The target is diadenosine tetraphosphate hydrolase.

Target sequence: MATLFTKIIEGEIPGRFVWSDETCVAFLTIEPLTDGHTMVVPRAEIEQWTDADEQTWTHLQRVAGTIGRAQQAEWEAPRVGMLLEGFLVPHLHIHTWPAFSPDDFDPHAPMRDVTDERFDESAERLRSRLRADGHGDHVPGPGPLPA

Starting nanobody (both chains numbered sequentially): QVQLQESGGGLVMTGGSLRLSCAVSGRTLDKLLIAWFRQAPGKEREFVSGMRWSDGSTYSADSVKDRFTISRDKTKNTVYLQMNSLKPEDTAVYYCAAGPAEVAQNPGNELYYDYWGQGTQVTVSS

Structure prediction before any mutation:
Amino acid sequence: MATLFTKIIEGEIPGRFVWSDETCVAFLTIEPLTDGHTMVVPRAEIEQWTDADEQTWTHLQRVAGTIGRAQQAEWEAPRVGMLLEGFLVPHLHIHTWPAFSPDDFDPHAPMRDVTDERFDESAERLRSRLRADGHGDHVPGPGPLPA
Amino acid sequence: QVQLQESGGGLVMTGGSLRLSCAVSGRTLDKLLIAWFRQAPGKEREFVSGMRWSDGSTYSADSVKDRFTISRDKTKNTVYLQMNSLKPEDTAVYYCAAGPAEVAQNPGNELYYDYWGQGTQVTVSS
Repeated sequence: MATLFTKIIEGEIPGRFVWSDETCVAFLTIEPLTDGHTMVVPRAEIEQWTDADEQTWTHLQRVAGTIGRAQQAEWEAPRVGMLLEGFLVPHLHIHTWPAFSPDDFDPHAPMRDVTDERFDESAERLRSRLRADGHGDHVPGPGPLPA
Repeated sequence: QVQLQESGGGLVMTGGSLRLSCAVSGRTLDKLLIAWFRQAPGKEREFVSGMRWSDGSTYSADSVKDRFTISRDKTKNTVYLQMNSLKPEDTAVYYCAAGPAEVAQNPGNELYYDYWGQGTQVTVSS
């Protein structure tokens, strides 16, 4: 059966995408630690990062780095957090988020009551920064990914 | 893994009350959206009420929001559905379901829920 993240990639479930290439996508979580909190997800249903082959793993790290640098610049964050967990959704996902203090590193204390408008704003800020960084070919618009 | 076990279904008269329980096992409850769905014979499964475990926020279908209340007991890792003023149209198999809150923008959409219990029958007689 398709994983929840495959359903998001295929458009059965909505997502706020900021990146798409042949290997992976990236979209916002709706339980963010900070605005702009993003997950980088391979299109292949790889359960955990230790199962990924070297080519896929290296590509995911490059994309996470590209997104992290955009997050840092756009939010003027002193750090960018990075986390792999995977206990709930058995589909590899790399979390990246702008971080302003050690308190932003508690995955059990996400932001509360974030509006759809705030999520949309954060997604577009990150998309615009990624385009400005030269990655426009990989930055989708709002809405589902093209087929 | 998340496992869900419903209990508390049964036969009740119109106007009566019933409380359903859903015991949730797993170590990631604080990241779950947990919901009740129901399916009457010959009908599509429909959303009843849901709850974000982490902050206790709740969501209910308009048809039940004045009569049904979802709640939790954090010490027993259990979610409850209190059903009051029951009507014959509430007769259905009630399912407890769970999915990752981090992507569930529309908690009423069953596609967000990867984990399902076996269901418990609720029958409301006149």

All structures and binding outcomes here are computed predictions, untested by experiment.

## Candidate 1

Binder D30, in CDR1, hydrogen-bonds to target H108, while Q105, in CDR3, rests on target I30. Is making D30->G and Q105->A a gain or a loss for binding?

Prediction: Seemingly a loss, so the starting design remains the incumbent. No reliable pose emerges. Shortening both side chains may sacrifice both contacts.

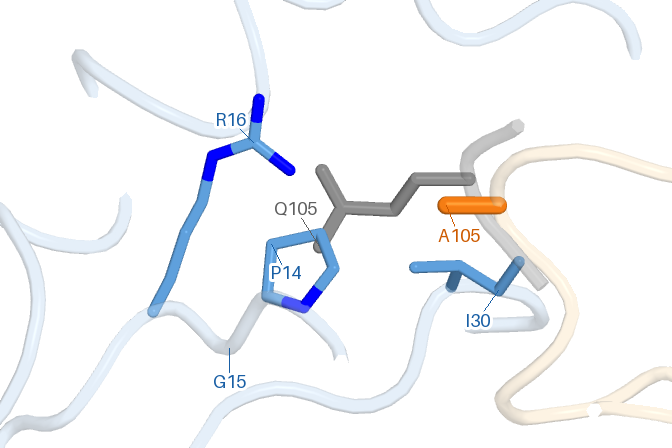
Q105->A near target P14, G15, R16 and I30, with the old side chain gray, the new one orange and target residues blue. Here and below, any dashes link polar atoms that lie close in one sampled model; the description keeps to bonds found in a majority of the models.

## Candidate 2

In CDR3, P100 touches target L4, L88 and V89, and Y112 touches target I13. Would P100->G with Y112->W be worth keeping?

Prediction: No, binding declines sharply, and the binder's placement is uncertain. Glycine may slacken the loop, or tryptophan may crowd it.

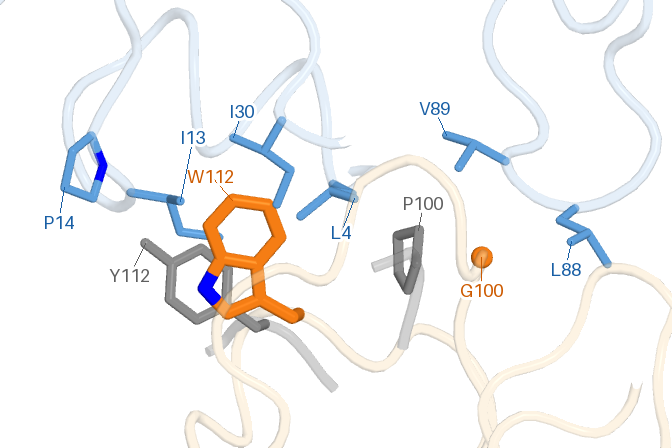
P100->G and Y112->W near target L4, I13, L88 and V89.

## Candidate 3

Binder D30 holds target H108, D55 in CDR2 meets target R112 near acidic D113, L111 lies against target E12 and I13, and Y112 shares I13. With D30->E, D55->N, L111->F and Y112->W, is binding tightened or loosened?

Prediction: Greatly loosened, with no dependable pose. Two enlarged neighbors could overfill the space around target I13, though no edit is isolated.

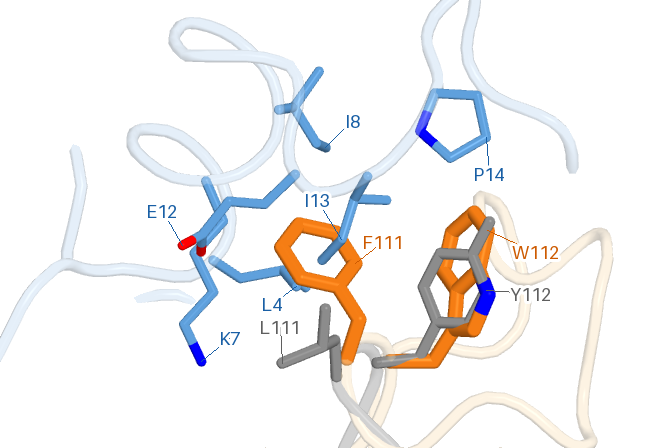
L111->F and Y112->W, overlaid on the incumbent's pose, near target I8, E12 and I13.

## Candidate 4

Binder D30 bonds to target H108, P100 contacts target L4, L88 and V89, and D114 grazes target L4. E102 leans on target E31 and makes backbone hydrogen bonds to T29 and I30. Do D30->A, P100->Y, E102->D and D114->Y compromise binding?

Prediction: Yes, severely, and the docking is unresolved. Tyrosine may be too large for the proline's place, among other possible causes.

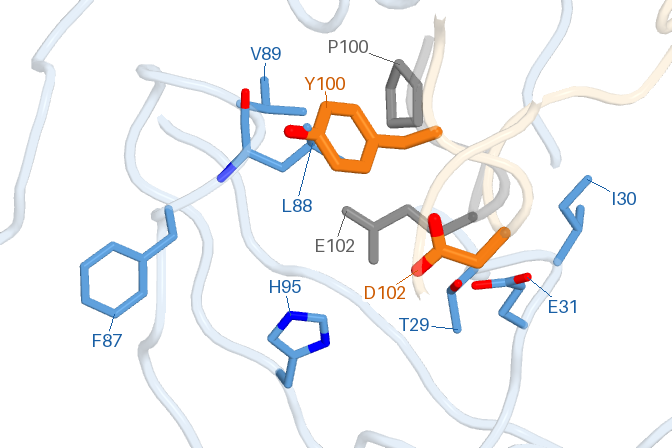
P100->Y and E102->D, overlaid on the incumbent's pose, near target T29, E31, L88 and V89.

## Candidate 5

Binder P100 sits against target L4, L88 and V89, while A104 only brushes target I30. Does a variant with P100->A and A104->M bind better or worse than the incumbent?

Prediction: Better, and it becomes the incumbent. A100 retains only target L88, and M104 still just brushes I30. Binder L111 gains a backbone hydrogen bond to target K7 but leaves E12. These contacts hardly explain the gain; perhaps the loop settles more easily without proline.

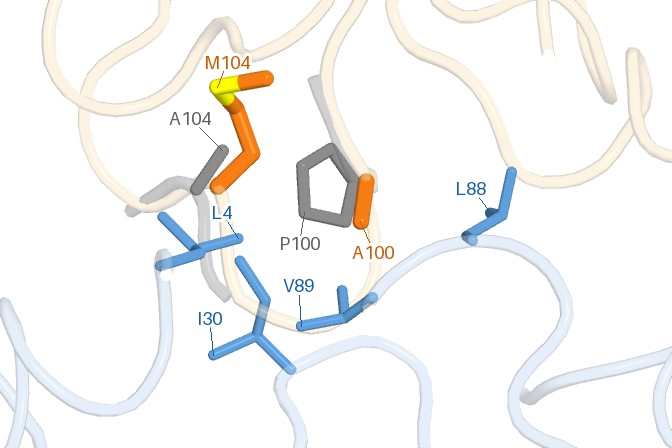
P100->A and A104->M near target L4, I30, L88 and V89.

## Candidate 6

In CDR2, R52 now lies near the like-charged target R112, which D55 touches. Would you call R52->G with D55->G a gain or a loss?

Prediction: Seemingly a heavy loss, leaving no trustworthy pose. Any relief from repulsion is probably outweighed by lost contact and a floppier loop.

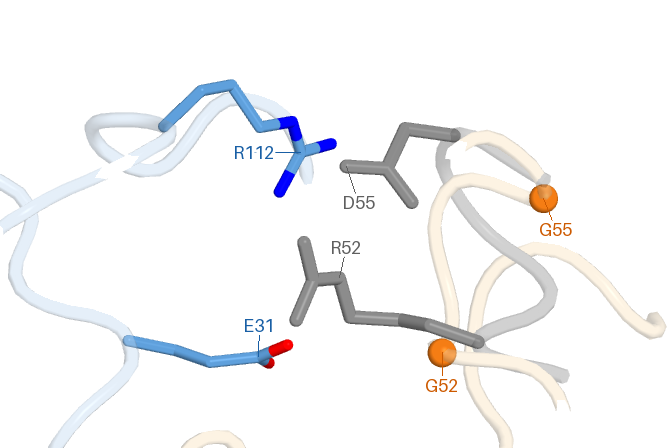
R52->G and D55->G, overlaid on the incumbent's pose, near target E31 and R112.

## Candidate 7

Binder T28, in CDR1, skims target F87 and L88. E102 lies against target E31, its backbone bonded to T29 and I30. Y112 touches target I13, and D114 forms a salt bridge with target K7. If T28->L, E102->F, Y112->S and D114->Q were adopted, would they be worth keeping?

Prediction: Yes, binding improves, and all four carry forward. F102 keeps the backbone bonds and nestles among target F5, E31, M39, L88, V89 and H93. L28 presses on target F87 and L88, Q114 meets L4, and S112 makes only glancing contact.

Binder D30 and K31 lose their links to target H108 and E85. Filling a largely hydrophobic pocket plausibly outweighs the lost polar contacts, though the edits share the credit.

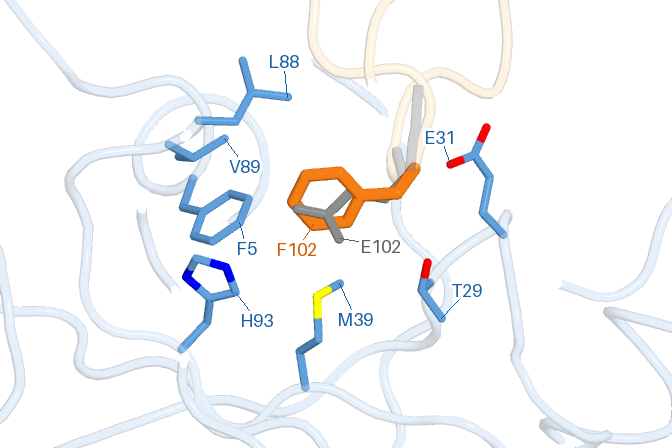
E102->F among target F5, E31, M39, L88, V89 and H93.

## Candidate 8

Binder K31 hydrogen-bonds to the backbone of target P107, and F102 fills its pocket. S112 grazes target L4 and I13, and Y115 grazes L88. Do K31->L, F102->W, S112->G and Y115->L tighten or loosen binding?

Prediction: They loosen it greatly, and no pose is convincing. Tryptophan may exceed the pocket, but three other edits cloud that inference.

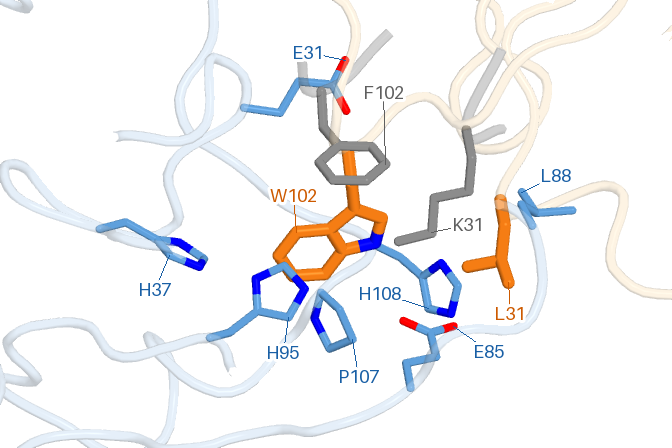
F102->W and K31->L near target E31, E85, L88 and P107.

## Candidate 9

Binder Q105 now rests on target P14, and L111 on target I13. Is binding compromised by Q105->F and L111->E?

Prediction: Yes, badly, despite new contacts. F105 covers target P14, G15 and I30, and binder R52 pairs with target E31. E111 gains a salt bridge and backbone hydrogen bond with target K7, but gives up I13 and approaches acidic E12. Lost hydrophobic packing and charge repulsion may be the cost.

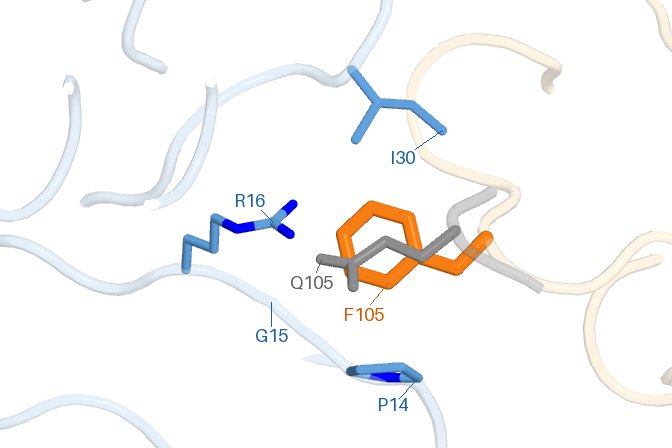
Q105->F near target P14, G15, R16 and I30.

## Candidate 10

Binder F102 occupies the pocket by target M39, while S112 lightly meets target L4 and I13. Would F102->M with S112->Y bind better or worse?

Prediction: Worse; binding drops. M102 keeps the backbone bonds and much of the pocket but loses target E31 and L88. Y112 regains target I13 and A101 meets E31, while binder D55 loses a salt bridge to target R112. A flexible chain probably fills the pocket less fully than a ring.

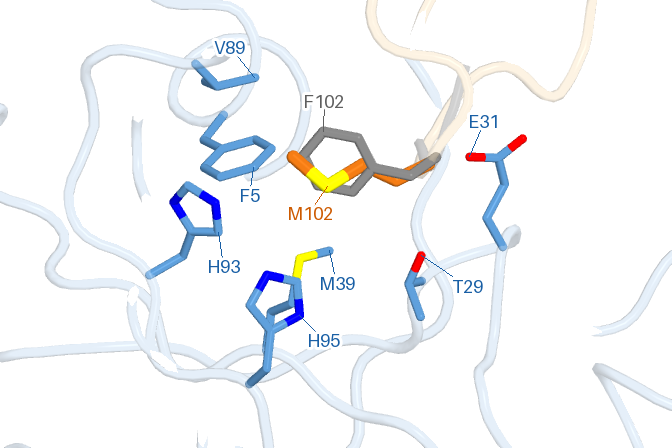
F102->M among target F5, E31, M39, V89 and H93.

## Candidate 11

Binder Q105 touches target P14, and N109, also in CDR3, skims target E12 and I13. In your view, is Q105->M with N109->L a gain or a loss?

Prediction: Seemingly a gain, making this the incumbent. M105 stretches along target P14, G15 and R16, and L109 settles on I13. Replacing two amides with nonpolar side chains likely buries this target loop better.

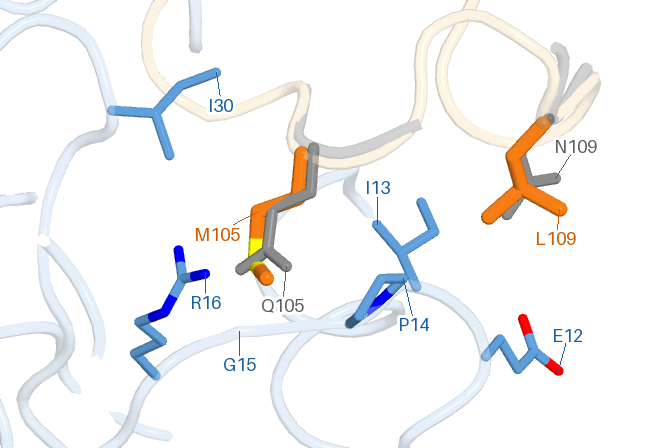
Q105->M and N109->L near target I13, P14, G15 and R16.

## Candidate 12

Binder D30 has slight contact with target H108, K31 with target E85, L88, P107 and H108, A101 with target I30 and E31, and S112 with target L4 and I13. Would D30->T, K31->L, A101->S and S112->Y be worth adopting?

Prediction: No, binding declines steeply, and the pose is in doubt. Such faint original contacts do not explain the drop.

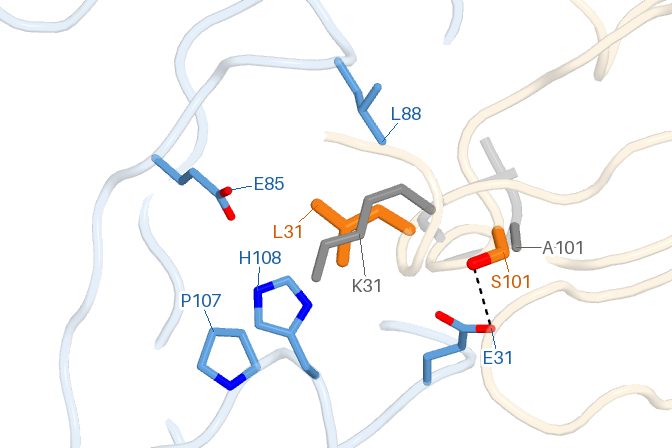
K31->L and A101->S near target E31, E85, P107 and H108.

## Candidate 13

Binder L109 covers target I13, and Y115 brushes target L88. With L109->S and Y115->R, is binding tightened or loosened?

Prediction: Much loosened, by the look of it, with no settled placement. Both edits put more polar groups beside hydrophobic target residues, which probably suits them poorly.

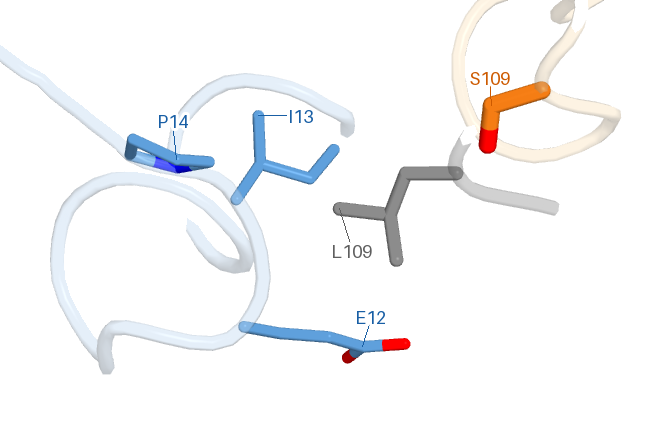
L109->S near target E12, I13 and P14.

## Candidate 14

Binder K31 hovers by target E85, L88, P107 and H108, and F102 sits in its pocket. Do K31->R and F102->L compromise binding?

Prediction: Yes, binding is compromised. R31 forms a salt bridge with target E85, Y115 bonds to the backbone of target L88, and A101 meets target E31. L102 keeps the backbone bonds but packs against target M39 alone. The additions apparently cannot repay an underfilled pocket.

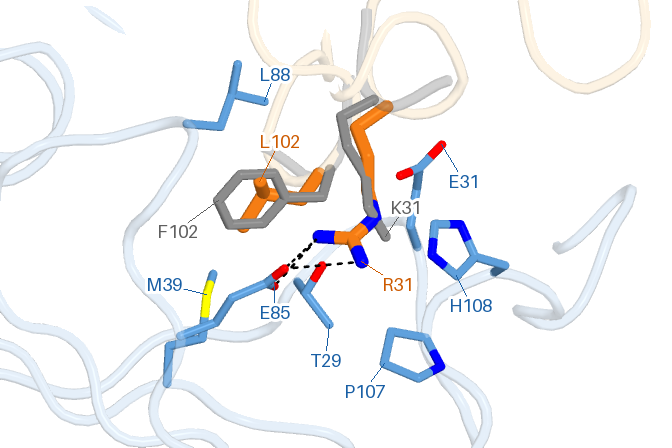
F102->L and K31->R near target E31, M39, E85 and L88.

## Candidate 15

Binder K31 lies loosely near target E85, L88, P107 and H108, and M104 grazes target I30. Would K31->Q with M104->A bind better or worse than the incumbent?

Prediction: Far worse, with no credible pose. The contacts offer little explanation; lysine's charge or methionine's support of the loop might matter.

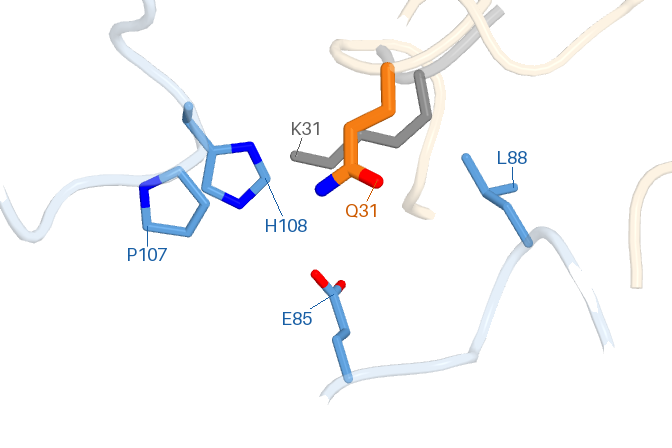
K31->Q near target E85, L88, P107 and H108.

## Candidate 16

Binder D30 skims target H108, and F102 reaches target H93 among its pocket neighbors. Is D30->E with F102->Y a gain or a loss?

Prediction: Seemingly a wash, so the incumbent stays. E30 finds no lasting partner. Y102 keeps the backbone bonds and most packing, losing target F5 but hydrogen-bonding to H93. The pocket appears to tolerate a hydroxyl on the ring.

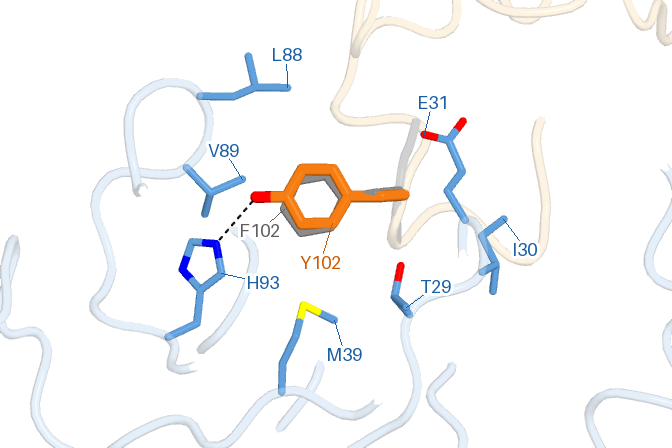
F102->Y among target E31, M39, L88, V89 and H93.

## Candidate 17

Binder L28, L32 and A100 all press on target L88, with L28 also on F87, while L109 covers target I13. Would L28->E, L32->I, A100->F and L109->W be worth keeping?

Prediction: No, binding declines sharply, and the docking is unclear. Added charge or bulk may disrupt these hydrophobic patches.

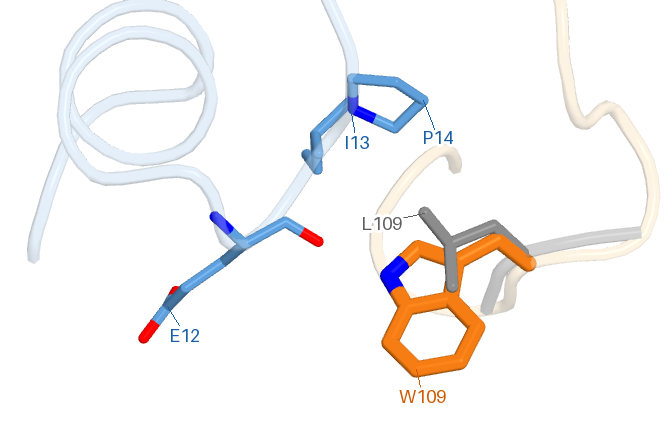
L109->W, overlaid on the incumbent's pose, near target E12, I13 and P14.

## What the predictions favor

Candidate 11 is best overall, predicted to bind far better than the start, with a confidently modelled interface. It carries T28->L, P100->A, E102->F, A104->M, Q105->M, N109->L, Y112->S and D114->Q.

Final sequence: QVQLQESGGGLVMTGGSLRLSCAVSGRLLDKLLIAWFRQAPGKEREFVSGMRWSDGSTYSADSVKDRFTISRDKTKNTVYLQMNSLKPEDTAVYYCAAGAAFVMMNPGLELSYQYWGQGTQVTVSS

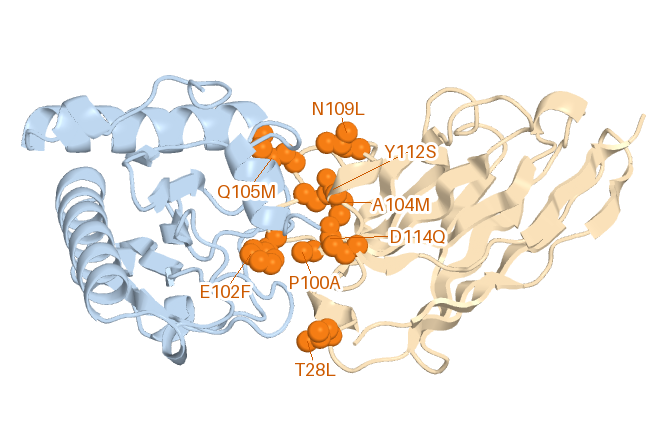
The final complex, with the target pale blue, the binder pale orange and changed side chains as orange spheres.

The predictions favor phenylalanine, or perhaps tyrosine, at binder position 102, filling the pocket around target F5, M39, V89 and H93 while its backbone bonds to T29 and I30. Moderate nonpolar side chains surround it: L28, L32 and A100 on target L88, V103 on target L4, F5 and I8, M105 along target P14 to R16, and L109 and L111 on target I13. At the polar edge, binder R52 pairs with target E31, and S54 and D55 engage target R112.

Since edits always came in groups, the cautions are tentative. The predictions disfavor nonaromatic residues at binder position 102, glycine or large rings at 100, acid at 111, stripping CDR2 of R52 and D55, and trading hydrophobic packing for salt bridges.